Nanobody variants against DNA-binding protein HXS53_08955

The target is DNA-binding protein HXS53_08955, from unclassified Theionarchaea.

Target sequence: MDDIEEIRRKKMEELKSQQEQEQASIQEEIQKQMVLKQILDPAARERLARIKMANPTYGEQIEAVLFQLLQSGRIKAKLTEETFKQLIRQVFGSKKKDFHIERR

Starting nanobody, numbered sequentially along the chain: QLQLVESGGGLVQAGGSMRLSCAASGSISGYTMGWHRQAPGKQRELVAAIDGGSPFYDDSVKGRFTISRDNTKNTVYLQMNSLKVEDTAVYYCARASKTSMFNWSYWGQGTQVTVSS

The predicted pose of the binder on its target:
């Protein structure tokens, strides 16, 4: 009797904790979007959104870099899509697709 | 423990102006500071934040509110112009953690702002 009631109470506490974590995550995302609007132009934001849709982990890594650069004072003006693409290349990808192709 | 104390709230007519102050008991230099508000029955929302000298605003207050800071006085300000009835809320000052500008570690007690038509 008391063991069953204890299990039910612990489950209710777990569900409430999960709901609180979900709300905190939603509020954090809203705040991230407020900042992203200020540091990315509309085209750059659209590109980031497409990246996050295709590869959520990569998109989150890009966001983390943007926030780190902002906090260190390295972002002085709103990034255009062109500048945003350049930033991604500088930080994440210098993987060159150009190879010298050896032919016999 | 860092303490944040808001002041400057009160009653104001729609279209009016009000300036809120947030005095910190310790250094705010190098931290993101923010003003949040909570209207009755609603979730608390970030209204404005400032990271160094870079301000960020919720769309509902952009152009009307100005956040600023004075690191030598450990004080953050919110100048509120063209106030609307929907700006009525308790306004909270907060300081973000060092590790995330979206993680608010310290909160003030709040100051009531009431905008009457």
């Amino acid at each position: 009797m008391d063991d069953i009631e204890e299990i039910r109470r612990k489950k209710m506490e777990e569900l409430k904790s999960q709901q609180e974590q979900e709300q905190a995550s939603i509020q954090e995302e809203i705040q991230k979007q407020m900042v992203l609007k200020q540091i990315l132009d509309p085209a750059a934001r659209e590109r980031l959104a497409r990246i996050k849709m295709a590869n959520p982990t990569y998109g989150e890594q890009i966001e983390a870099v943007l926030f780190q650069l902002l906090q260190s004072g390295r972002i002085k003006a709103k990034l255009t899509e062109e500048t945003f693409k350049q930033l991604i290349r500088q930080v994440f990808g210098s993987k060159k697709k150009d190879f010298h192709i050896e032919r016999r | 423990q860092l303490q944040l104390v808001e002041s400057g709230g009160g009653l104001v007519q729609a279209g009016g102006s009000m300036r809120l102050s947030c005095a910190a008991s310790g250094s705010i230099s190098g931290y993101t500071m923010g003003w949040h508000r909570q209207a009755p029955g609603k979730q608390r929302e970030l209204v404005a934040a400032i990271d160094g000298g870079s301000p960020f605003y919720d769309d509902s207050v952009k152009g009307r509110f100005t956040i600023s800071r004075d690191n030598t006085k450990n004080t953050v300000y919110l100048q509120m112009n063209s106030l609307k009835v929907e700006d009525t809320a308790v306004y909270y000052c907060a300081r973000a953690s060092k590790t995330s500008m979206f993680n608010w570690s310290y909160w003030g007690q709040g100051t009531q702002v009431t905008v009457s038509s």

All structures here are models, and every effect on binding is computed from them rather than measured.

The first variant is F102H, in the nanobody's CDR3. In the starting design, F102 lies against target residues E28, Q31, K32, V35 and F67. The swap gives a large predicted loss, and the starting design remains the current lead. The histidine variant cannot be placed reliably on the target, so its contacts are unknown. A smaller, more polar ring probably makes a poor partner for the target's V35 and F67 and the aliphatic stretches of the side chains around them.

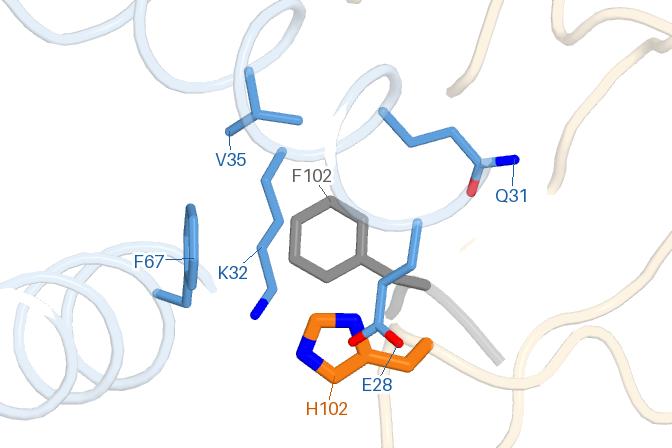
F102H laid onto the starting design's pose, with the old side chain in gray, the new one in orange and target residues E28, Q31, K32, V35 and F67 in blue. Here and below, any dashes link polar atoms that lie close in one sampled model; only those that persist from model to model count as bonds in the text.

F102K puts a lysine in place of the same ring, next to the target's E28, K32 and F67. Computed binding goes down sharply, and no dependable binding mode emerges. Lysine could in principle pair with the target's E28, but it would also bring a positive charge near K32 and give up the flat nonpolar face that covers V35 and F67.

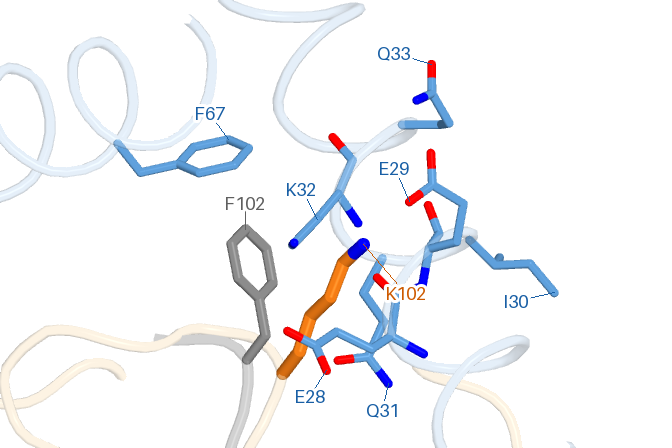
F102K overlaid on the starting pose, near target residues E28 through Q33 and F67.

P55T/F56I/M101N alters CDR2 and CDR3 together. The nanobody's P55 only grazes target Q38, F56 rests on target V35, Q38, I39 and L70, and M101 meets target L70 and Q71. The combination is predicted to weaken binding greatly. Its modelled placement is too uncertain to give contacts. A short polar amide at 101 may be a poor neighbor for the target's L70, though the three effects cannot be separated.

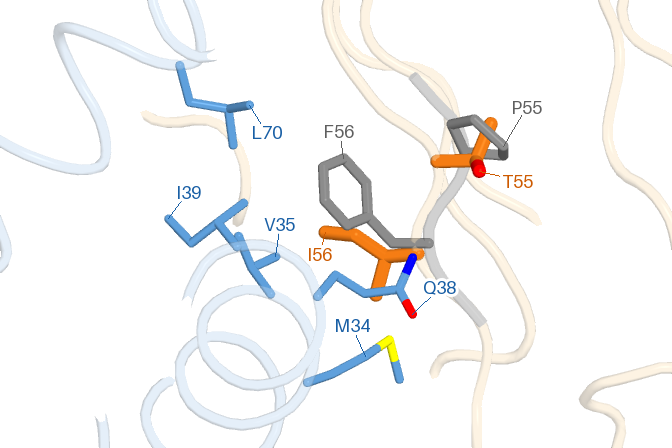
F56I and P55T superimposed on the starting pose, with target M34, V35, Q38, I39 and L70.

F56I/M101N/W104H replaces the same two neighbors of target L70, along with W104 in CDR3, which hydrogen bonds to target Q31. The result is a large predicted loss, with no settled position for the nanobody. Histidine can donate a hydrogen bond but may not reach as tryptophan does. All three swaps also shrink an interface side chain, so lost nonpolar surface is a plausible shared cause.

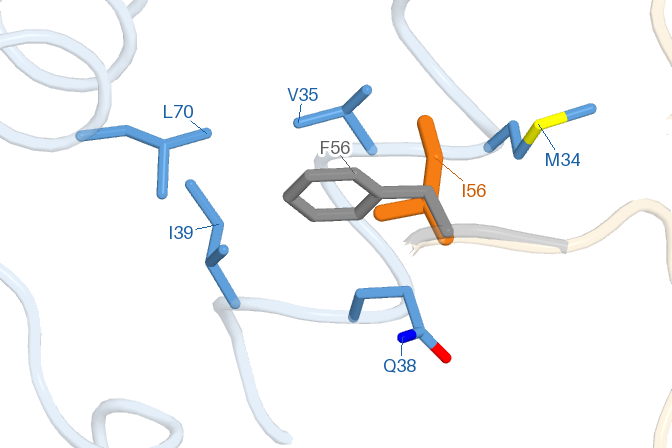
F56I laid onto the starting pose, beside target M34, V35, Q38, I39 and L70.

In S54L/T99G/M101N, two of the replaced residues, S54 in CDR2 and T99 in CDR3, have no consistent contact with the target, while M101 touches its L70 and Q71. Computed binding falls steeply, and the complex is poorly defined. M101N is the natural suspect, as the only swap at a contact and one common to other losing variants. It is not tested alone, however, and glycine at 99 could also loosen the loop.

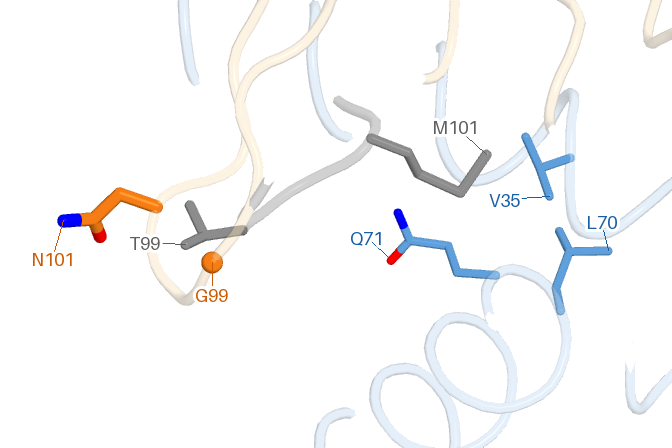
M101N and T99G overlaid on the starting pose, with target V35, L70 and Q71.

D51S/D58W/M101V exchanges two CDR2 aspartates and the CDR3 methionine. D51 sits against target Q71, D58 against target M34, and M101 against target L70 and Q71. Computed binding is essentially unchanged, so the swaps are not carried forward. S51 now touches target L70, W58 covers target M34 and V35, and V101 meets target F67 and Q71. The nanobody's S100 also gains a hydrogen bond to target E28.

Meanwhile, the framework loses the hydrogen bond from Q43 to target Q27, the contact of L46 with target M34 and the salt bridge from D59 to target K37. Gains in the loops may offset these losses. In this company, at least, position 101 accepts a smaller side chain that is still hydrophobic.

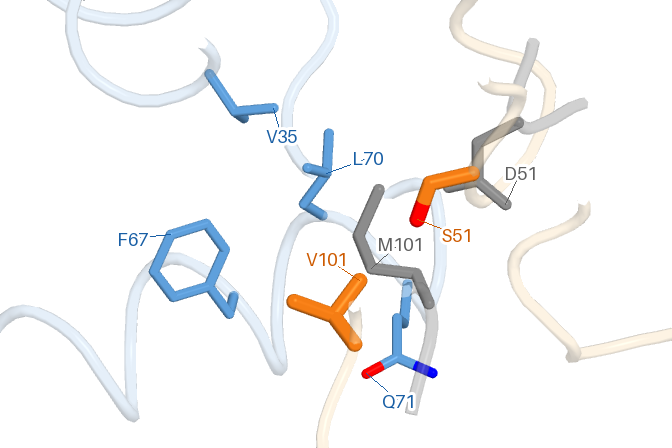
M101V and D51S with target residues V35, F67, L70 and Q71.

F56L changes only the CDR2 ring that lies across the target's V35, Q38, I39 and L70. It is predicted to weaken binding severely, and the model gives no trustworthy contacts for the leucine. Hydrophobic character alone seems insufficient here. Leucine, which branches away from the backbone and has no flat face, may have an unsuitable shape for this helical surface.

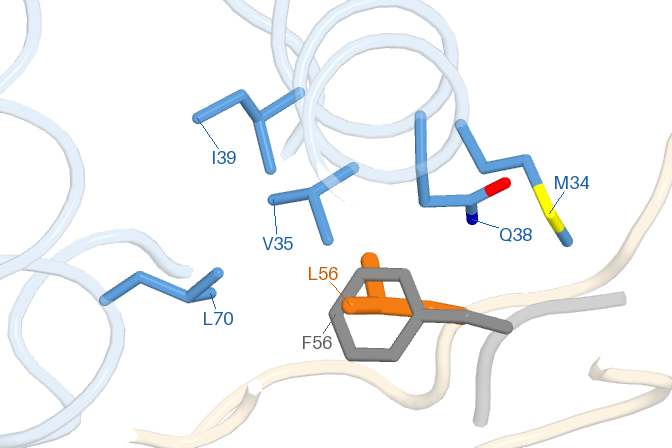
F56L among target residues M34, V35, Q38, I39 and L70.

K98N replaces a CDR3 lysine that has only a glancing contact with target Q71. A large predicted loss follows, and the nanobody's orientation on the target becomes uncertain. The contacts do not explain this. The lysine might matter through its charge, or by supporting the loop shape that presents M101 and F102.

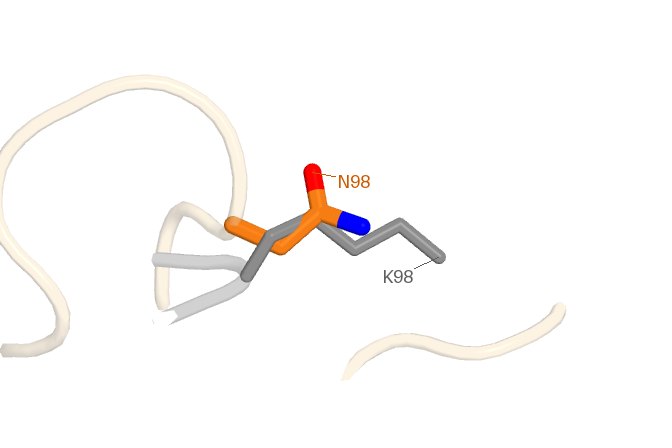
K98N superimposed on the starting pose, with no target residue close enough to be drawn.

F102W enlarges the ring that sits among the target's E28, Q31, K32, V35 and F67. Computed binding goes down by a wide margin, with no reliable fit for the variant. Tryptophan is aromatic and mostly nonpolar, so the likely difficulty is size: the site may lack room for a fused ring system.

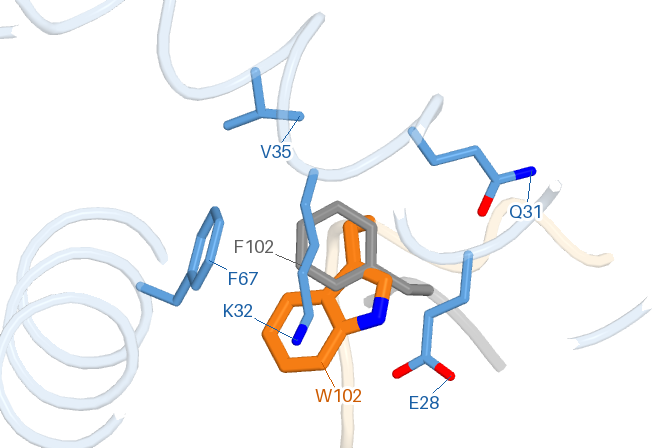
F102W with target residues E28, Q31, K32, V35 and F67.

P55Q/F56M/M101S replaces the proline at the edge of target Q38, the phenylalanine over target V35, Q38, I39 and L70, and the methionine beside target L70 and Q71. The predicted loss is large, and the new contacts cannot be assigned. A flexible chain at 56 and a small polar one at 101 could leave the target's hydrophobic patch poorly covered, while removing the proline may relax CDR2.

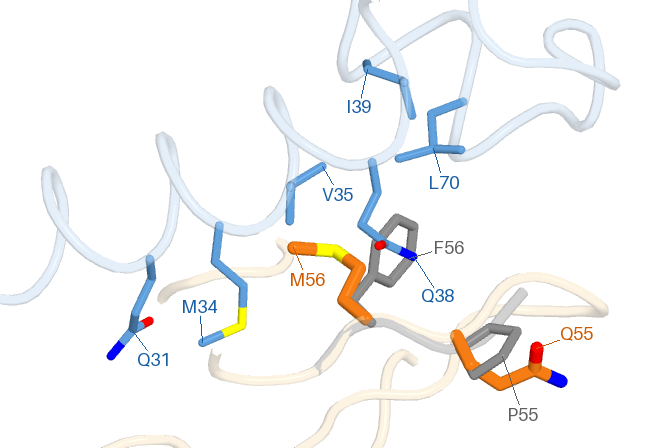
F56M and P55Q laid onto the starting pose, near target Q31, M34, V35, Q38, I39 and L70.

D51E/Y57A/D58E stays within CDR2, where D51 contacts target Q71, Y57 brushes target M34 and D58 leans on that same methionine. This variant is predicted to weaken binding, though less drastically than the earlier losses. Its bound arrangement is also uncertain. The glutamates keep both negative charges and push them farther out, and alanine removes a ring that may support the nanobody's own structure. Either could contribute.

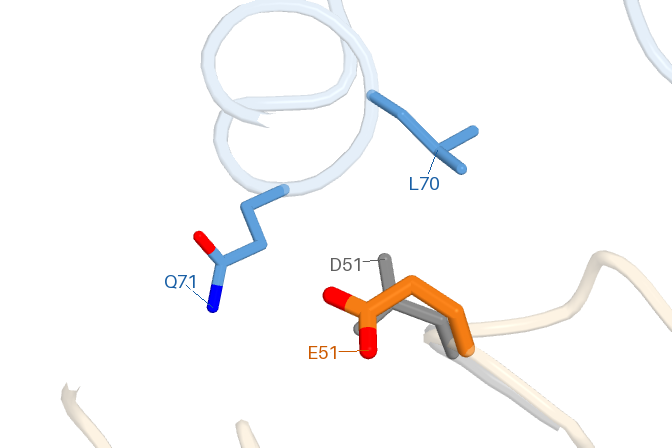
D51E next to target residues L70 and Q71.

F102Y adds a hydroxyl to the ring that contacts target E28, Q31, K32, V35 and F67. That single group brings a large predicted loss and leaves the binding mode in doubt. If the tip of the phenylalanine is enclosed by the target, a hydroxyl there would need both extra space and a hydrogen-bond partner, and it may find neither.

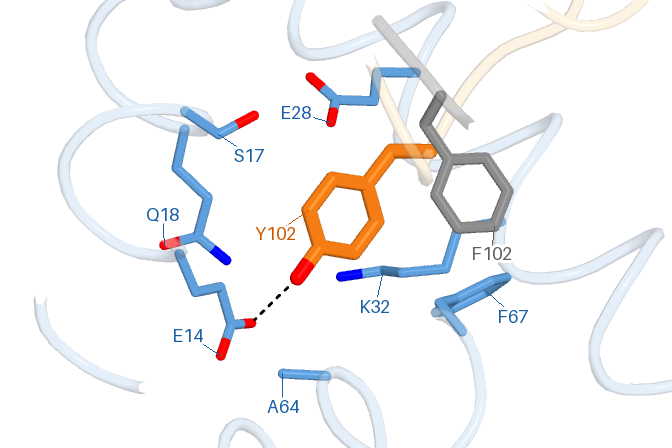
F102Y with target residues E14, S17, Q18, E28, K32, A64 and F67.

D51Q turns the CDR2 aspartate beside target Q71 into a longer, neutral amide. Computed binding goes up, and this variant becomes the current lead. Q51 still lies against target Q71 and now also hydrogen bonds to its backbone, while the nanobody's D58 loses its contact with target M34. An amide can donate a hydrogen bond to a backbone carbonyl, which a charged carboxylate cannot. That bond, the removal of a charge near the target's L70, or both could account for the gain.

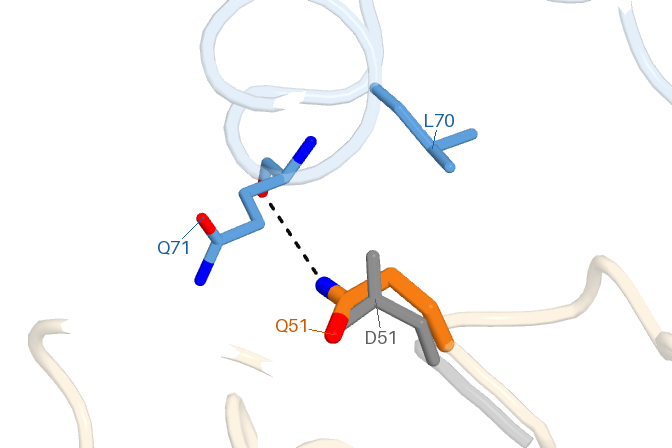
D51Q next to target residues L70 and Q71.

F102I is made on the current lead, which now carries Q51 and still has F102 against target E28, Q31, K32, V35 and F67. The swap is predicted to weaken binding greatly, and no clear placement is found. Isoleucine is hydrophobic, but it is shorter and bulkier near the backbone, so it probably cannot span the site as the ring does.

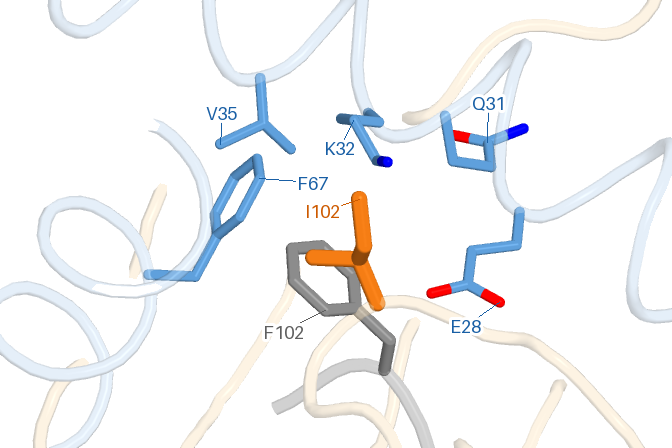
F102I among target residues E28, Q31, K32, V35 and F67.

F102Y is next tested alongside Q51, replacing the same ring by the target's V35 and F67. Computed binding again drops far, without a credible model of the complex. Getting this result with either aspartate or glutamine at 51 suggests that the trouble with the hydroxyl is local to position 102.

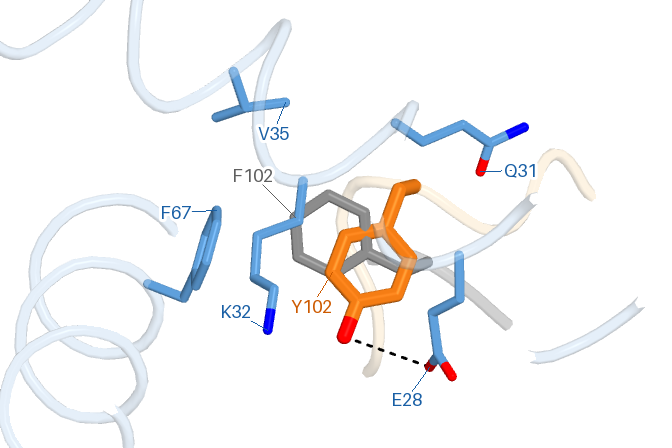
F102Y beside target residues E28, Q31, K32, V35 and F67.

F56Y/Y57F/S100T adds a hydroxyl at 56, removes one at 57 and adds a methyl at 100. In the current lead, F56 contacts target M34, V35, Q38 and L70, while Y57 and S100 only skim target M34 and Q71, respectively. Together the swaps produce a large predicted loss, and their contacts are unresolved. F56Y is the likeliest cause, since it brings a polar group to a largely nonpolar contact, but no variant isolates it.

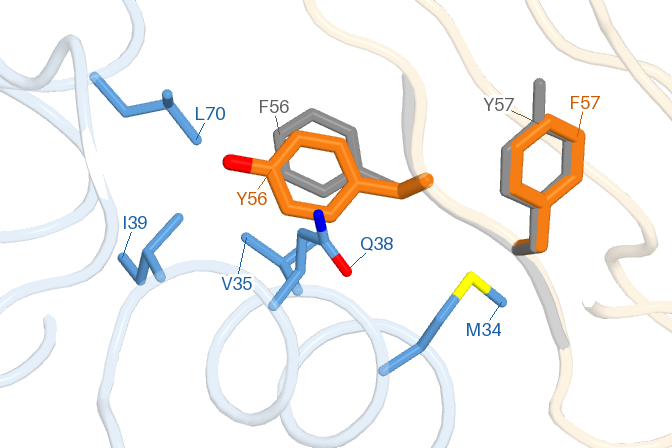
F56Y and Y57F overlaid on the current lead's pose, with target M34, V35, Q38, I39 and L70.

Q51S/P55A/F56I makes three CDR2 side chains smaller. Q51 touches target Q71 and bonds to its backbone, P55 lightly contacts target Q38, and F56 covers target M34, V35, Q38 and L70. The set is predicted to strengthen binding, and it becomes the current lead. I56 keeps the contacts with target M34, V35 and Q38 but no longer reaches L70. S51 gives up the hydrogen bond and sits against target L70, A55 remains at the fringe of target Q38, and the nanobody's M101 gains a contact with target F67.

The smaller residues may let both loops settle more snugly onto the target, though no single swap can take the credit. Both losing variants that contain F56I also carry M101N and D51, which suggests that the fate of isoleucine at 56 depends on its neighbors.

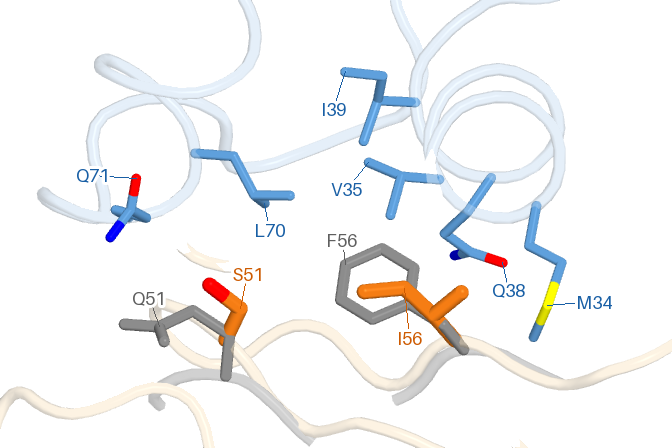
F56I and Q51S with target residues M34, V35, Q38, I39, L70 and Q71.

Y57F/S97I/F102H is built on the current lead, with S51, A55 and I56 in place. Y57 and S97 make only marginal contact with target M34 and Q71, respectively, whereas F102 nestles among target E28, Q31, K32, V35 and F67. Computed binding goes down heavily, and the swaps are dropped. No firm contacts can be read from the model. F102H alone gives a large predicted loss in the starting design, so it may be enough to explain this one.

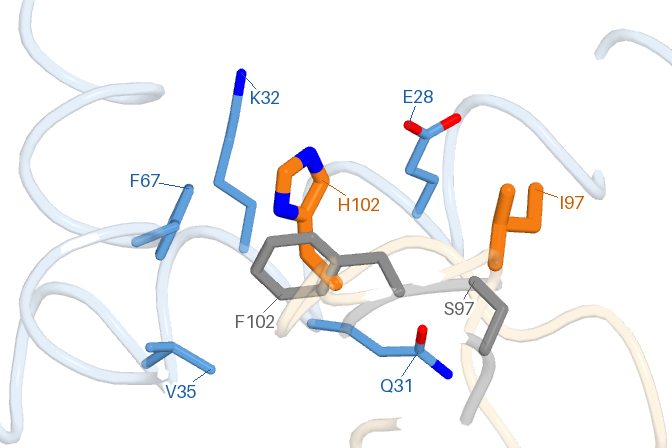
F102H and S97I with target residues E28, Q31, K32, V35 and F67.

The best design overall is the Q51S/P55A/F56I variant, which differs from the start by D51S/P55A/F56I. It shows a large predicted gain over the starting nanobody, and its interface is modelled with confidence.

Final sequence: QLQLVESGGGLVQAGGSMRLSCAASGSISGYTMGWHRQAPGKQRELVAAISGGSAIYDDSVKGRFTISRDNTKNTVYLQMNSLKVEDTAVYYCARASKTSMFNWSYWGQGTQVTVSS

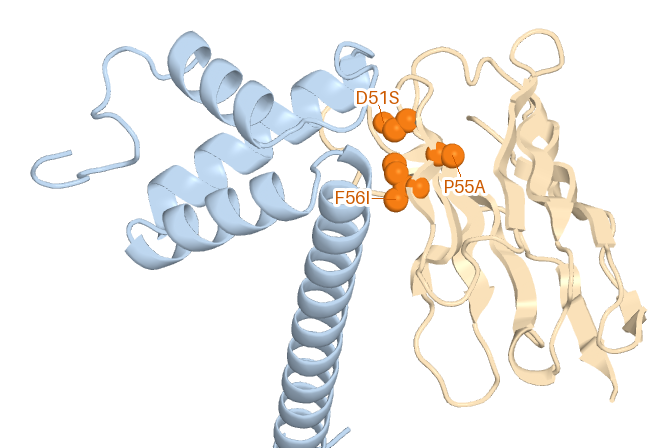
The whole final complex, with the target in pale blue, the nanobody in pale orange and the side chains that differ from the start as orange spheres.

The predictions favor a binder that covers the target's helical, nonpolar patch of M34, V35, F67 and L70 with closely fitting hydrophobic side chains. The clearest preference is for phenylalanine at nanobody position 102, where histidine, lysine, tryptophan, tyrosine and isoleucine each bring a large predicted loss. Position 101 appears to want a hydrophobic residue. Methionine reaches target V35, F67, L70 and Q71, valine is tolerated in one combination, and every variant with asparagine or serine there fares badly, though always alongside other swaps.

In CDR2, the predictions favor isoleucine at 56 together with serine at 51 and alanine at 55. Phenylalanine also serves at 56, whereas leucine alone and the combinations containing methionine or tyrosine do poorly. At 51, both improved designs have a neutral polar side chain facing the target's L70 or Q71.

Around this core, the best design keeps W104 hydrogen bonded to target Q31, and its framework contributes L46 against target Q31 and M34, Q43 against target Q23 and a salt bridge from D59 to target K37. These framework positions are never varied, so their importance is inferred from contacts alone. The predictions argue against replacing F102, putting polar groups at 56 or 101, and assuming that a residue with little target contact, such as K98, is free to change.